# Exploring a minibinder's interface with a Nif11-like protein

The target is a Nif11-like leader peptide domain-containing protein from Bacteroidota.

Target sequence: MDRNRYEGEEFNEFVKELIEYKRLNDSKEEGIAKLVVDKGFESLTEKQKFVFEKSISHYVYDECKRGGCEIPWSEMSAAEVNGNVCGWCQQLGRDDN

Starting binder: SEREREIARLRERIAKLRALLAEVEERIESTRSEEKREGYRAHYERVERSLRRAIRKLEEVLA

Co-folded model of the target and the binder:
Amino acid sequence: MDRNRYEGEEFNEFVKELIEYKRLNDSKEEGIAKLVVDKGFESLTEKQKFVFEKSISHYVYDECKRGGCEIPWSEMSAAEVNGNVCGWCQQLGRDDN
Amino acid sequence: SEREREIARLRERIAKLRALLAEVEERIESTRSEEKREGYRAHYERVERSLRRAIRKLEEVLA
């Protein structure tokens, strides 16, 4: 995942949901994720950035399997159950292009 | 080598993204639903951002 993606409202909501639904393994990971929400990913030390990236790795799908595009943060959970294809790439298939 | 494999993966992803842009652009022109057309325009912009990032990554690997 390109680190330049770790920004914006959808990213922040994704991280907030991980915290809210207790998807992170311990208080260290949760604390770092809270810092990301509060102060941004770029505020982290390199060690903290590594911990954060590892902590979310199970929930992140960067490359859409159909078109190679970046899957939007808002679609990460839906893409997981749809074979790692973003919503609009699925729509392309349904519309019989 | 690992570098050569990464270059090959990035080139393949870039080719897929260029093909996707052309497909989405065609769909924007042919779709009758204004709601779907707006969605495809937004998707086009996301694909362009993905393409720009992939190209930048390839340039970094080649440097």

Every structure and outcome here reflects a computational prediction, not a lab measurement.

## Around the target's Trp88 helix

The first variant, p.Arg27Tyr, replaces a binder arginine that lies against the target's Leu92 and forms a salt bridge with its Asp95. Once it is introduced, the design becomes a weaker predicted binder. Tyrosine keeps the Leu92 contact but cannot supply the charge, the likely cost. The starting design remains the parent, the best so far and the base for the next variant.

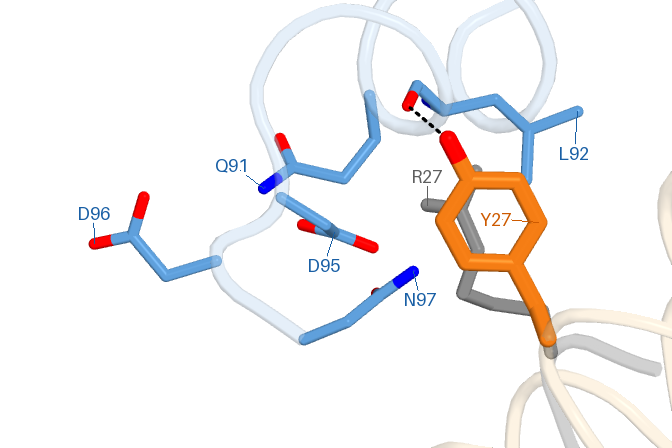
p.Arg27Tyr beside target Leu92 and Asp95, with the old side chain gray, the new one orange and target residues blue. Only one of the repeated predictions is pictured each time, with dashes for its possible hydrogen bonds; only those that persist from model to model count as bonds in the text.

In p.Gly39Lys, the original glycine only grazes target Trp88. With this mutation, the modelled association seems to improve, making it the new parent. Lysine rests on Trp88, and binder Ala42 and His43 gain contacts nearby, suggesting better coverage of this hydrophobic patch.

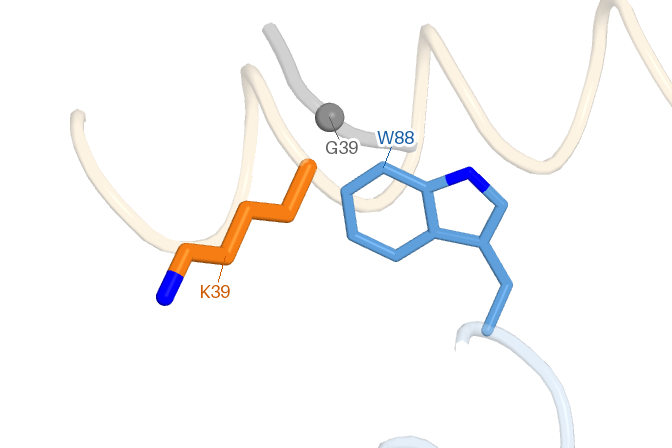
p.Gly39Lys next to target Trp88.

Next, p.Tyr40Arg + p.Arg46Val changes a tyrosine touching target Leu92 and Asp95, and an arginine touching target Cys69, Pro72, Glu75 and Trp88. Introducing the pair greatly decreases predicted affinity. Arg40 pairs with Asp95, but Valine at 46 hardly reaches the target. Lost packing at either site could be responsible.

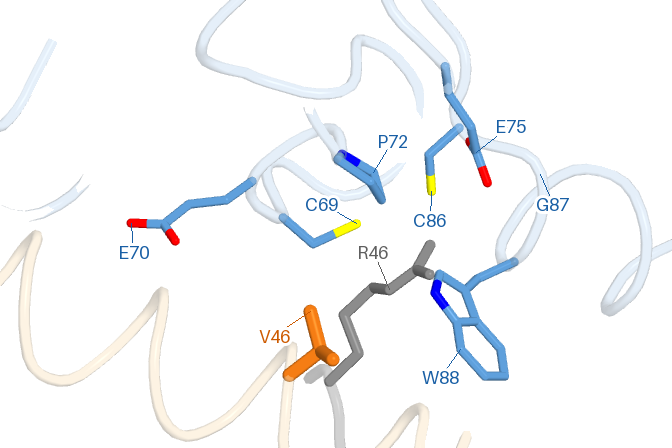
p.Arg46Val among target Cys69, Pro72, Glu75 and Trp88.

The pair p.Glu23Asp + p.His43Met alters a salt bridge to target Arg66 and a ring lying against target Trp88, Cys89 and Leu92. With both in place, the design becomes a far weaker binder in the prediction. The shorter aspartate loses the bridge and methionine keeps only Trp88; their separate costs are unknown.

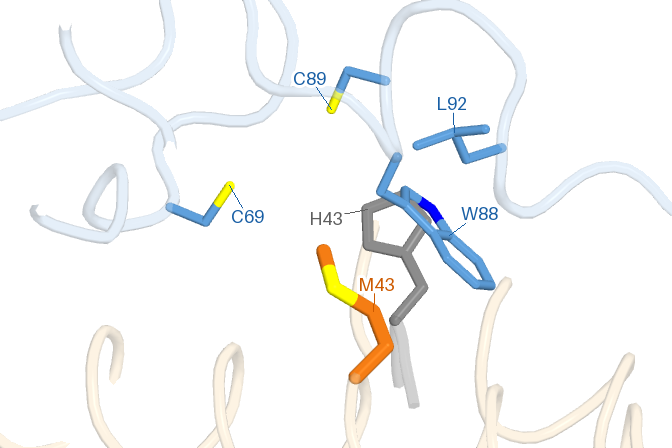
p.His43Met facing target Trp88, Cys89 and Leu92.

The lysine replaced in p.Lys36Leu merely brushes target Asp95. With leucine, the computed association seems to deteriorate. The new side chain is just as peripheral, so its own contacts do not explain the drop.

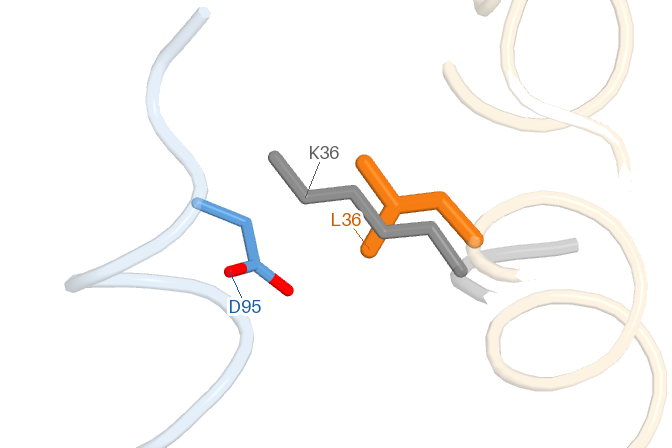
p.Lys36Leu near target Asp95.

## The Gly67 loop and the neighbouring helix

In p.Leu20Trp, a leucine resting on target Gly67 becomes much larger. Introducing it decreases predicted affinity. Tryptophan adds contacts with target Arg66, Cys89 and Leu92, but binder Lys16 loses its bridge to target Glu63. The bulk may disturb the fit along the loop.

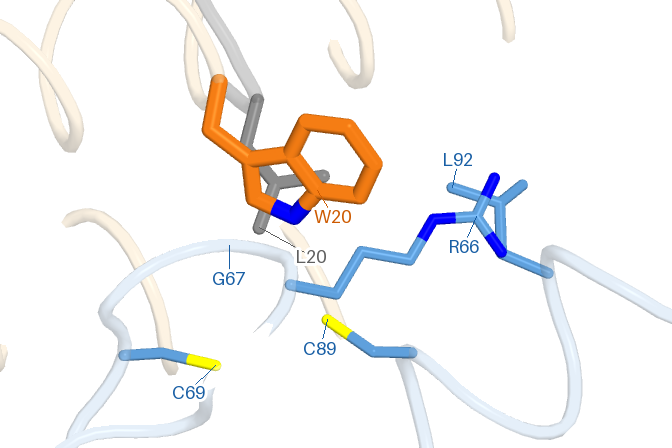
p.Leu20Trp with target Arg66, Gly67, Cys89 and Leu92.

Two arginines change in p.Arg13Phe + p.Arg46Gln: the first pairs with target Asp62 and Glu63, the second with target Glu75. Once both are replaced, the binder is expected to be far weaker. No reliable bound arrangement emerges. Losing positive charge opposite acidic residues is a plausible cause, though neither mutation is isolated.

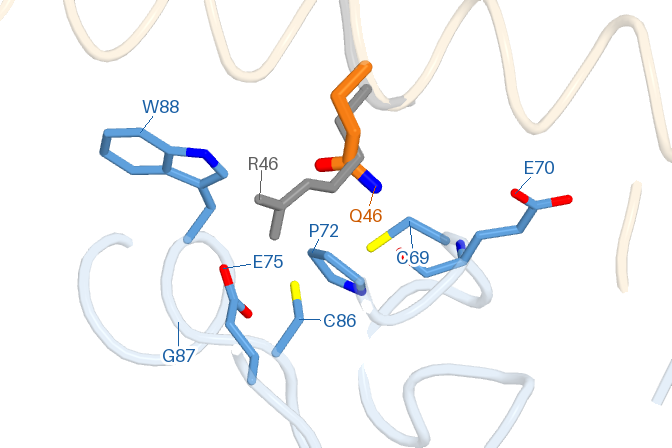
p.Arg46Gln, overlaid on the parent's pose, near target Pro72, Glu75 and Trp88.

The leucine in p.Leu17Arg sits against target Gly68. With arginine there, the predicted association deteriorates sharply, and the binder's placement becomes uncertain. Glycine lets a partner approach the backbone closely, probably leaving little room for a long, charged side chain.

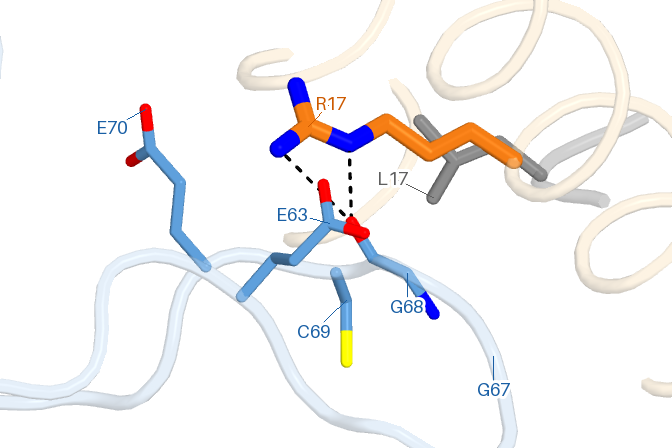
p.Leu17Arg over target Gly67, Gly68 and Cys69.

Next, p.His43Trp enlarges the ring touching target Trp88, Cys89 and Leu92. Introducing it greatly lowers computed affinity. There is no dependable complex to inspect, but the double ring may fit poorly here.

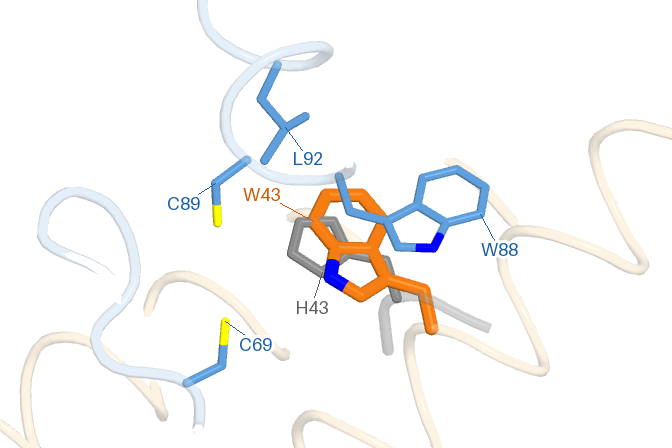
p.His43Trp beside target Trp88, Cys89 and Leu92.

Both residues changed in p.Arg13Met + p.Lys16Leu form salt bridges with target Glu63 and hydrogen bonds to the loop's backbone. Once they are swapped, the design becomes a much weaker predicted binder, without a settled position on the target. Hydrophobic side chains can make neither interaction, which likely explains the loss.

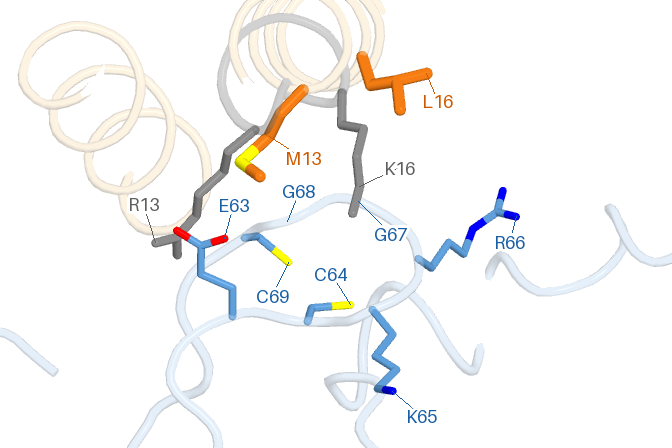
p.Arg13Met + p.Lys16Leu along the target loop from Glu63 to Cys69.

## Between the target's loop and Trp88

In p.His43Phe + p.Ser50Asn, the histidine contacts target Trp88, Cys89 and Leu92, while the serine touches target Cys69 and hydrogen-bonds to the backbone of target Glu70. With the pair, the modelled association seems to improve, and this becomes the parent. Phenylalanine rests on Trp88, and asparagine keeps the backbone bond while adding one to Glu70's side chain. The more hydrophobic ring, the added bond or both could help.

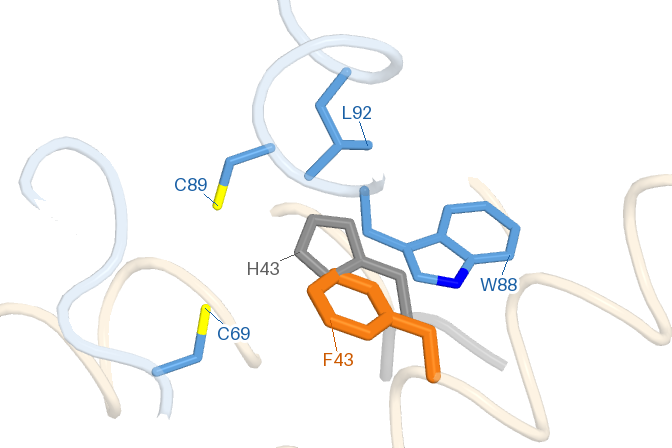
p.His43Phe among target Cys69, Trp88, Cys89 and Leu92.

The variant p.Arg27His + p.Phe43Trp replaces an arginine paired with target Asp95 and Asp96, plus the new ring on target Trp88. Introducing both reduces predicted affinity. Tryptophan also reaches target Cys89 and Leu92, but histidine retains only its Leu92 packing. The missing salt bridges may outweigh the added contacts, or the larger ring may itself be a burden.

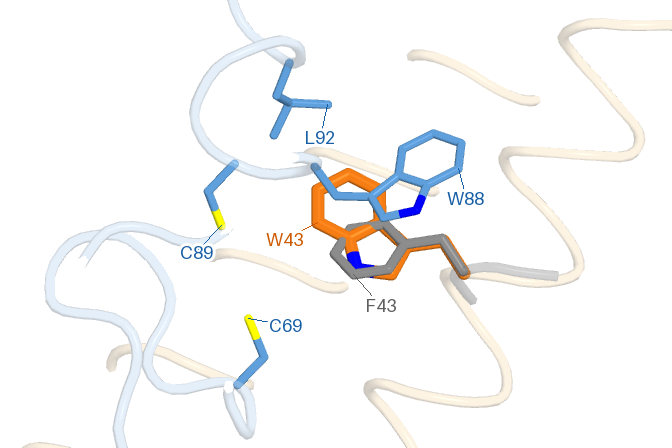
p.Phe43Trp facing target Trp88, Cys89 and Leu92.

In p.Lys16Arg + p.Leu20Ala, the lysine pairs with target Glu63 and the leucine now spans target Gly67, Cys69 and Cys89. Once both change, the binder is predicted to be far weaker and cannot be placed reliably. Arginine preserves the charge, so lost leucine packing is a reasonable but untested suspect.

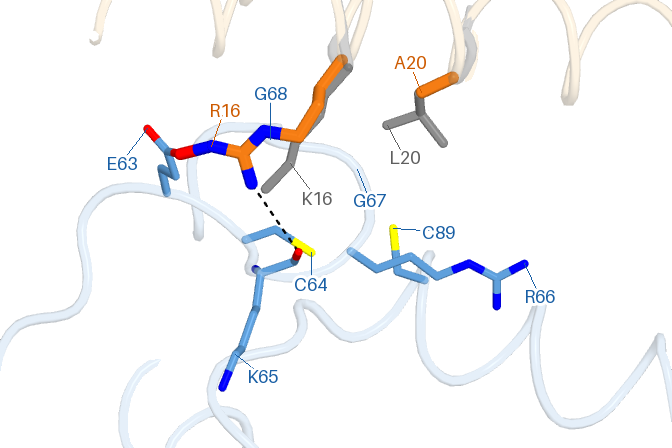
p.Lys16Arg + p.Leu20Ala near target Glu63, Gly67 and Cys89.

Next, p.Leu17Asp + p.Glu23Lys alters a leucine on target Gly68 and Cys69 and the glutamate paired with target Arg66. With these mutations, the computed association deteriorates severely, leaving no trustworthy pose. Burying an acid against the loop and placing lysine opposite arginine could each be costly.

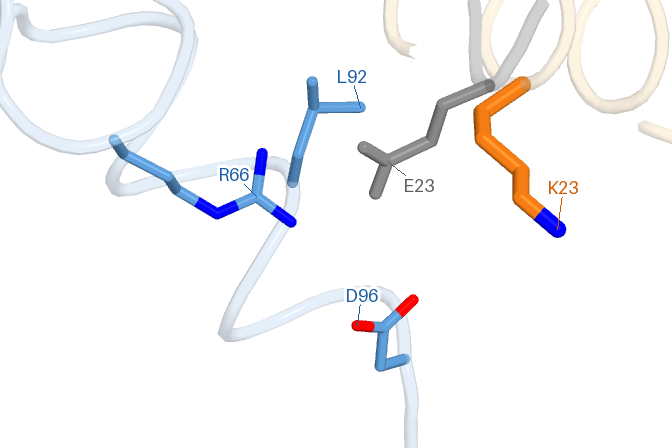
p.Glu23Lys, overlaid on the parent's pose, with target Arg66, Leu92 and Asp96.

## Along the binder's second helix

Now p.Lys36Leu returns on the current parent, where lysine still only skims target Asp95. Introducing it increases predicted affinity, and it is carried forward. This time leucine reaches target Trp88, a suitable hydrophobic partner. The intervening changes at binder positions 43 and 50 may allow that contact, so a mutation's value can depend on its background.

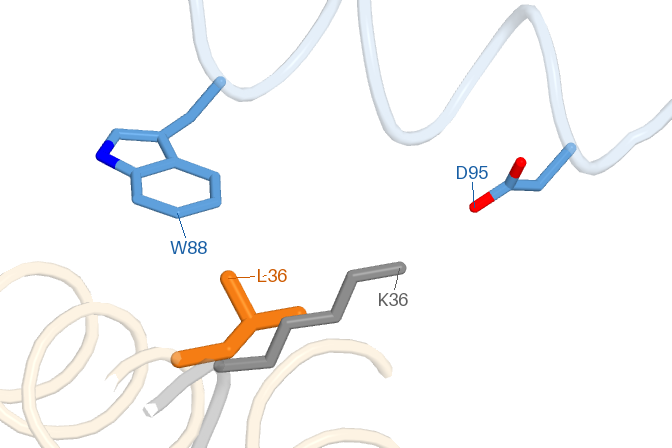
p.Lys36Leu with target Trp88 and Asp95.

The mutation p.Asn50Gln lengthens the residue bonded to both the backbone and side chain of target Glu70. Once it is introduced, the design becomes a weaker modelled binder. Glutamine keeps the backbone bond but loses the other, suggesting that asparagine's reach suits the site better.

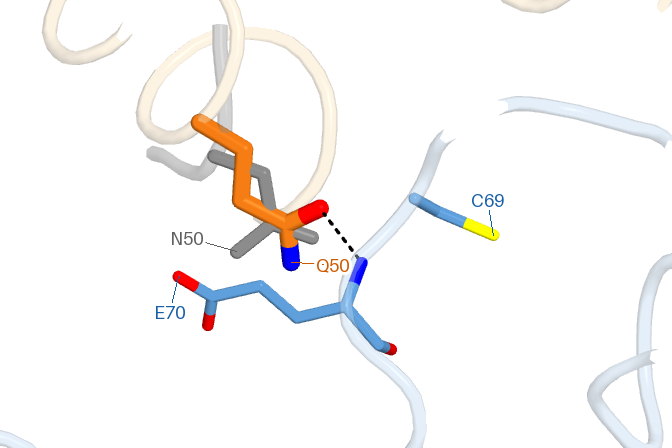
p.Asn50Gln beside target Cys69 and Glu70.

In p.Arg9Val + p.Lys39Gly, the arginine has no lasting target contact and the lysine lies on target Trp88. With both changes, the predicted association seems to improve, giving a new parent. Valine makes no steady contact and glycine scarcely meets Trp88, but binder Leu36 and Tyr40 gain contacts with target Gln91, and Tyr40 with target Leu92. Perhaps lysine is dispensable once leucine covers Trp88, although the gain cannot be assigned to either mutation.

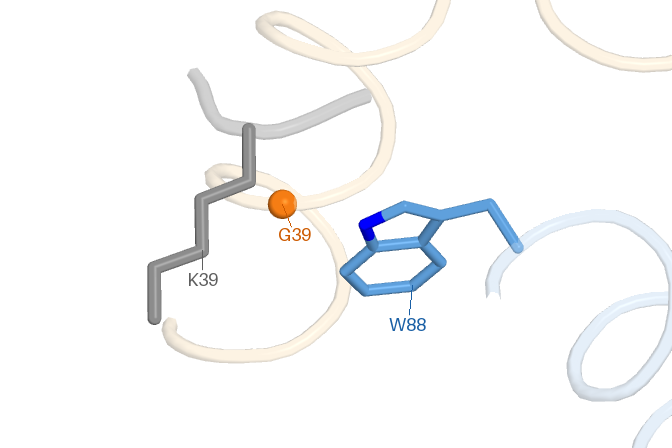
p.Lys39Gly next to target Trp88.

The tyrosine removed by p.Tyr40Ala lies across target Trp88, Gln91 and Leu92 and hydrogen-bonds to the target's Asp95 and Gln91 backbone. Introducing alanine decreases predicted affinity, so the parent stays. Only the Trp88 contact survives, and binder Leu36 loses its own hold on that ring. Tyrosine probably supports its neighbour as well as gripping the target.

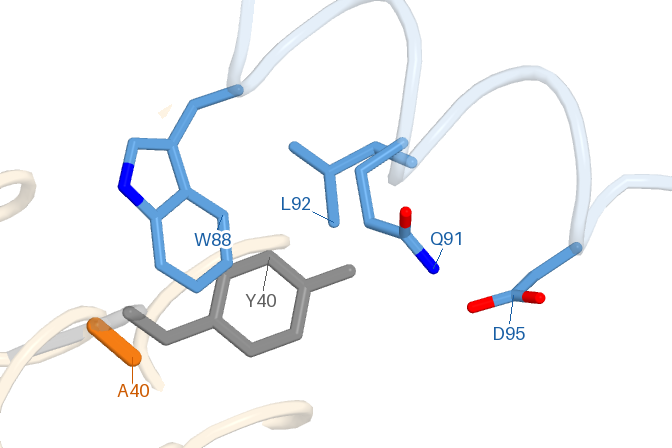
p.Tyr40Ala facing target Trp88, Gln91, Leu92 and Asp95.

## What this target wants

The best design carries p.Arg9Val + p.Lys36Leu + p.His43Phe + p.Ser50Asn, with position 39 back at glycine. Its interface is confidently modelled, and it is predicted to bind far better than the start.

Final binder: SEREREIAVLRERIAKLRALLAEVEERIESTRSEELREGYRAFYERVERNLRRAIRKLEEVLA

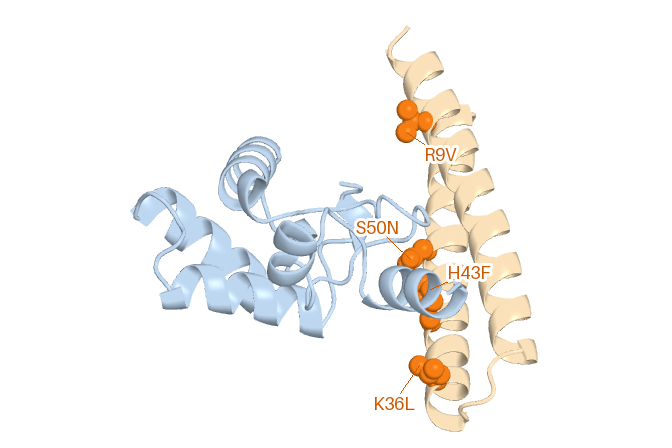
The final complex, with the target pale blue, the binder pale orange and side chains that differ from the start as orange spheres.

On the binder's first helix, the predictions favor leucines at 17 and 20 against the target's Gly67 to Cys69 stretch, flanked by complementary charges. Binder Arg13 and Lys16 meet target Glu63, binder Glu23 meets target Arg66, and binder Arg27 faces target Asp95 and Asp96.

On the second helix, they favor surrounding target Trp88 with binder Leu36, Tyr40 and Phe43, while binder Arg46, Asn50 and Arg53 make polar contacts with target Glu70. Leu36 helps only in the background containing Phe43 and Asn50, and Arg53 is never varied.

The predictions argue against tryptophan at binder positions 20 and 43, charge at 17, alanine at 40, glutamine at 50 and removing the interface's positive charges, though much of the evidence on charge comes from paired mutations. Across the series, matching size and charge appears to matter more than simply touching more of the target.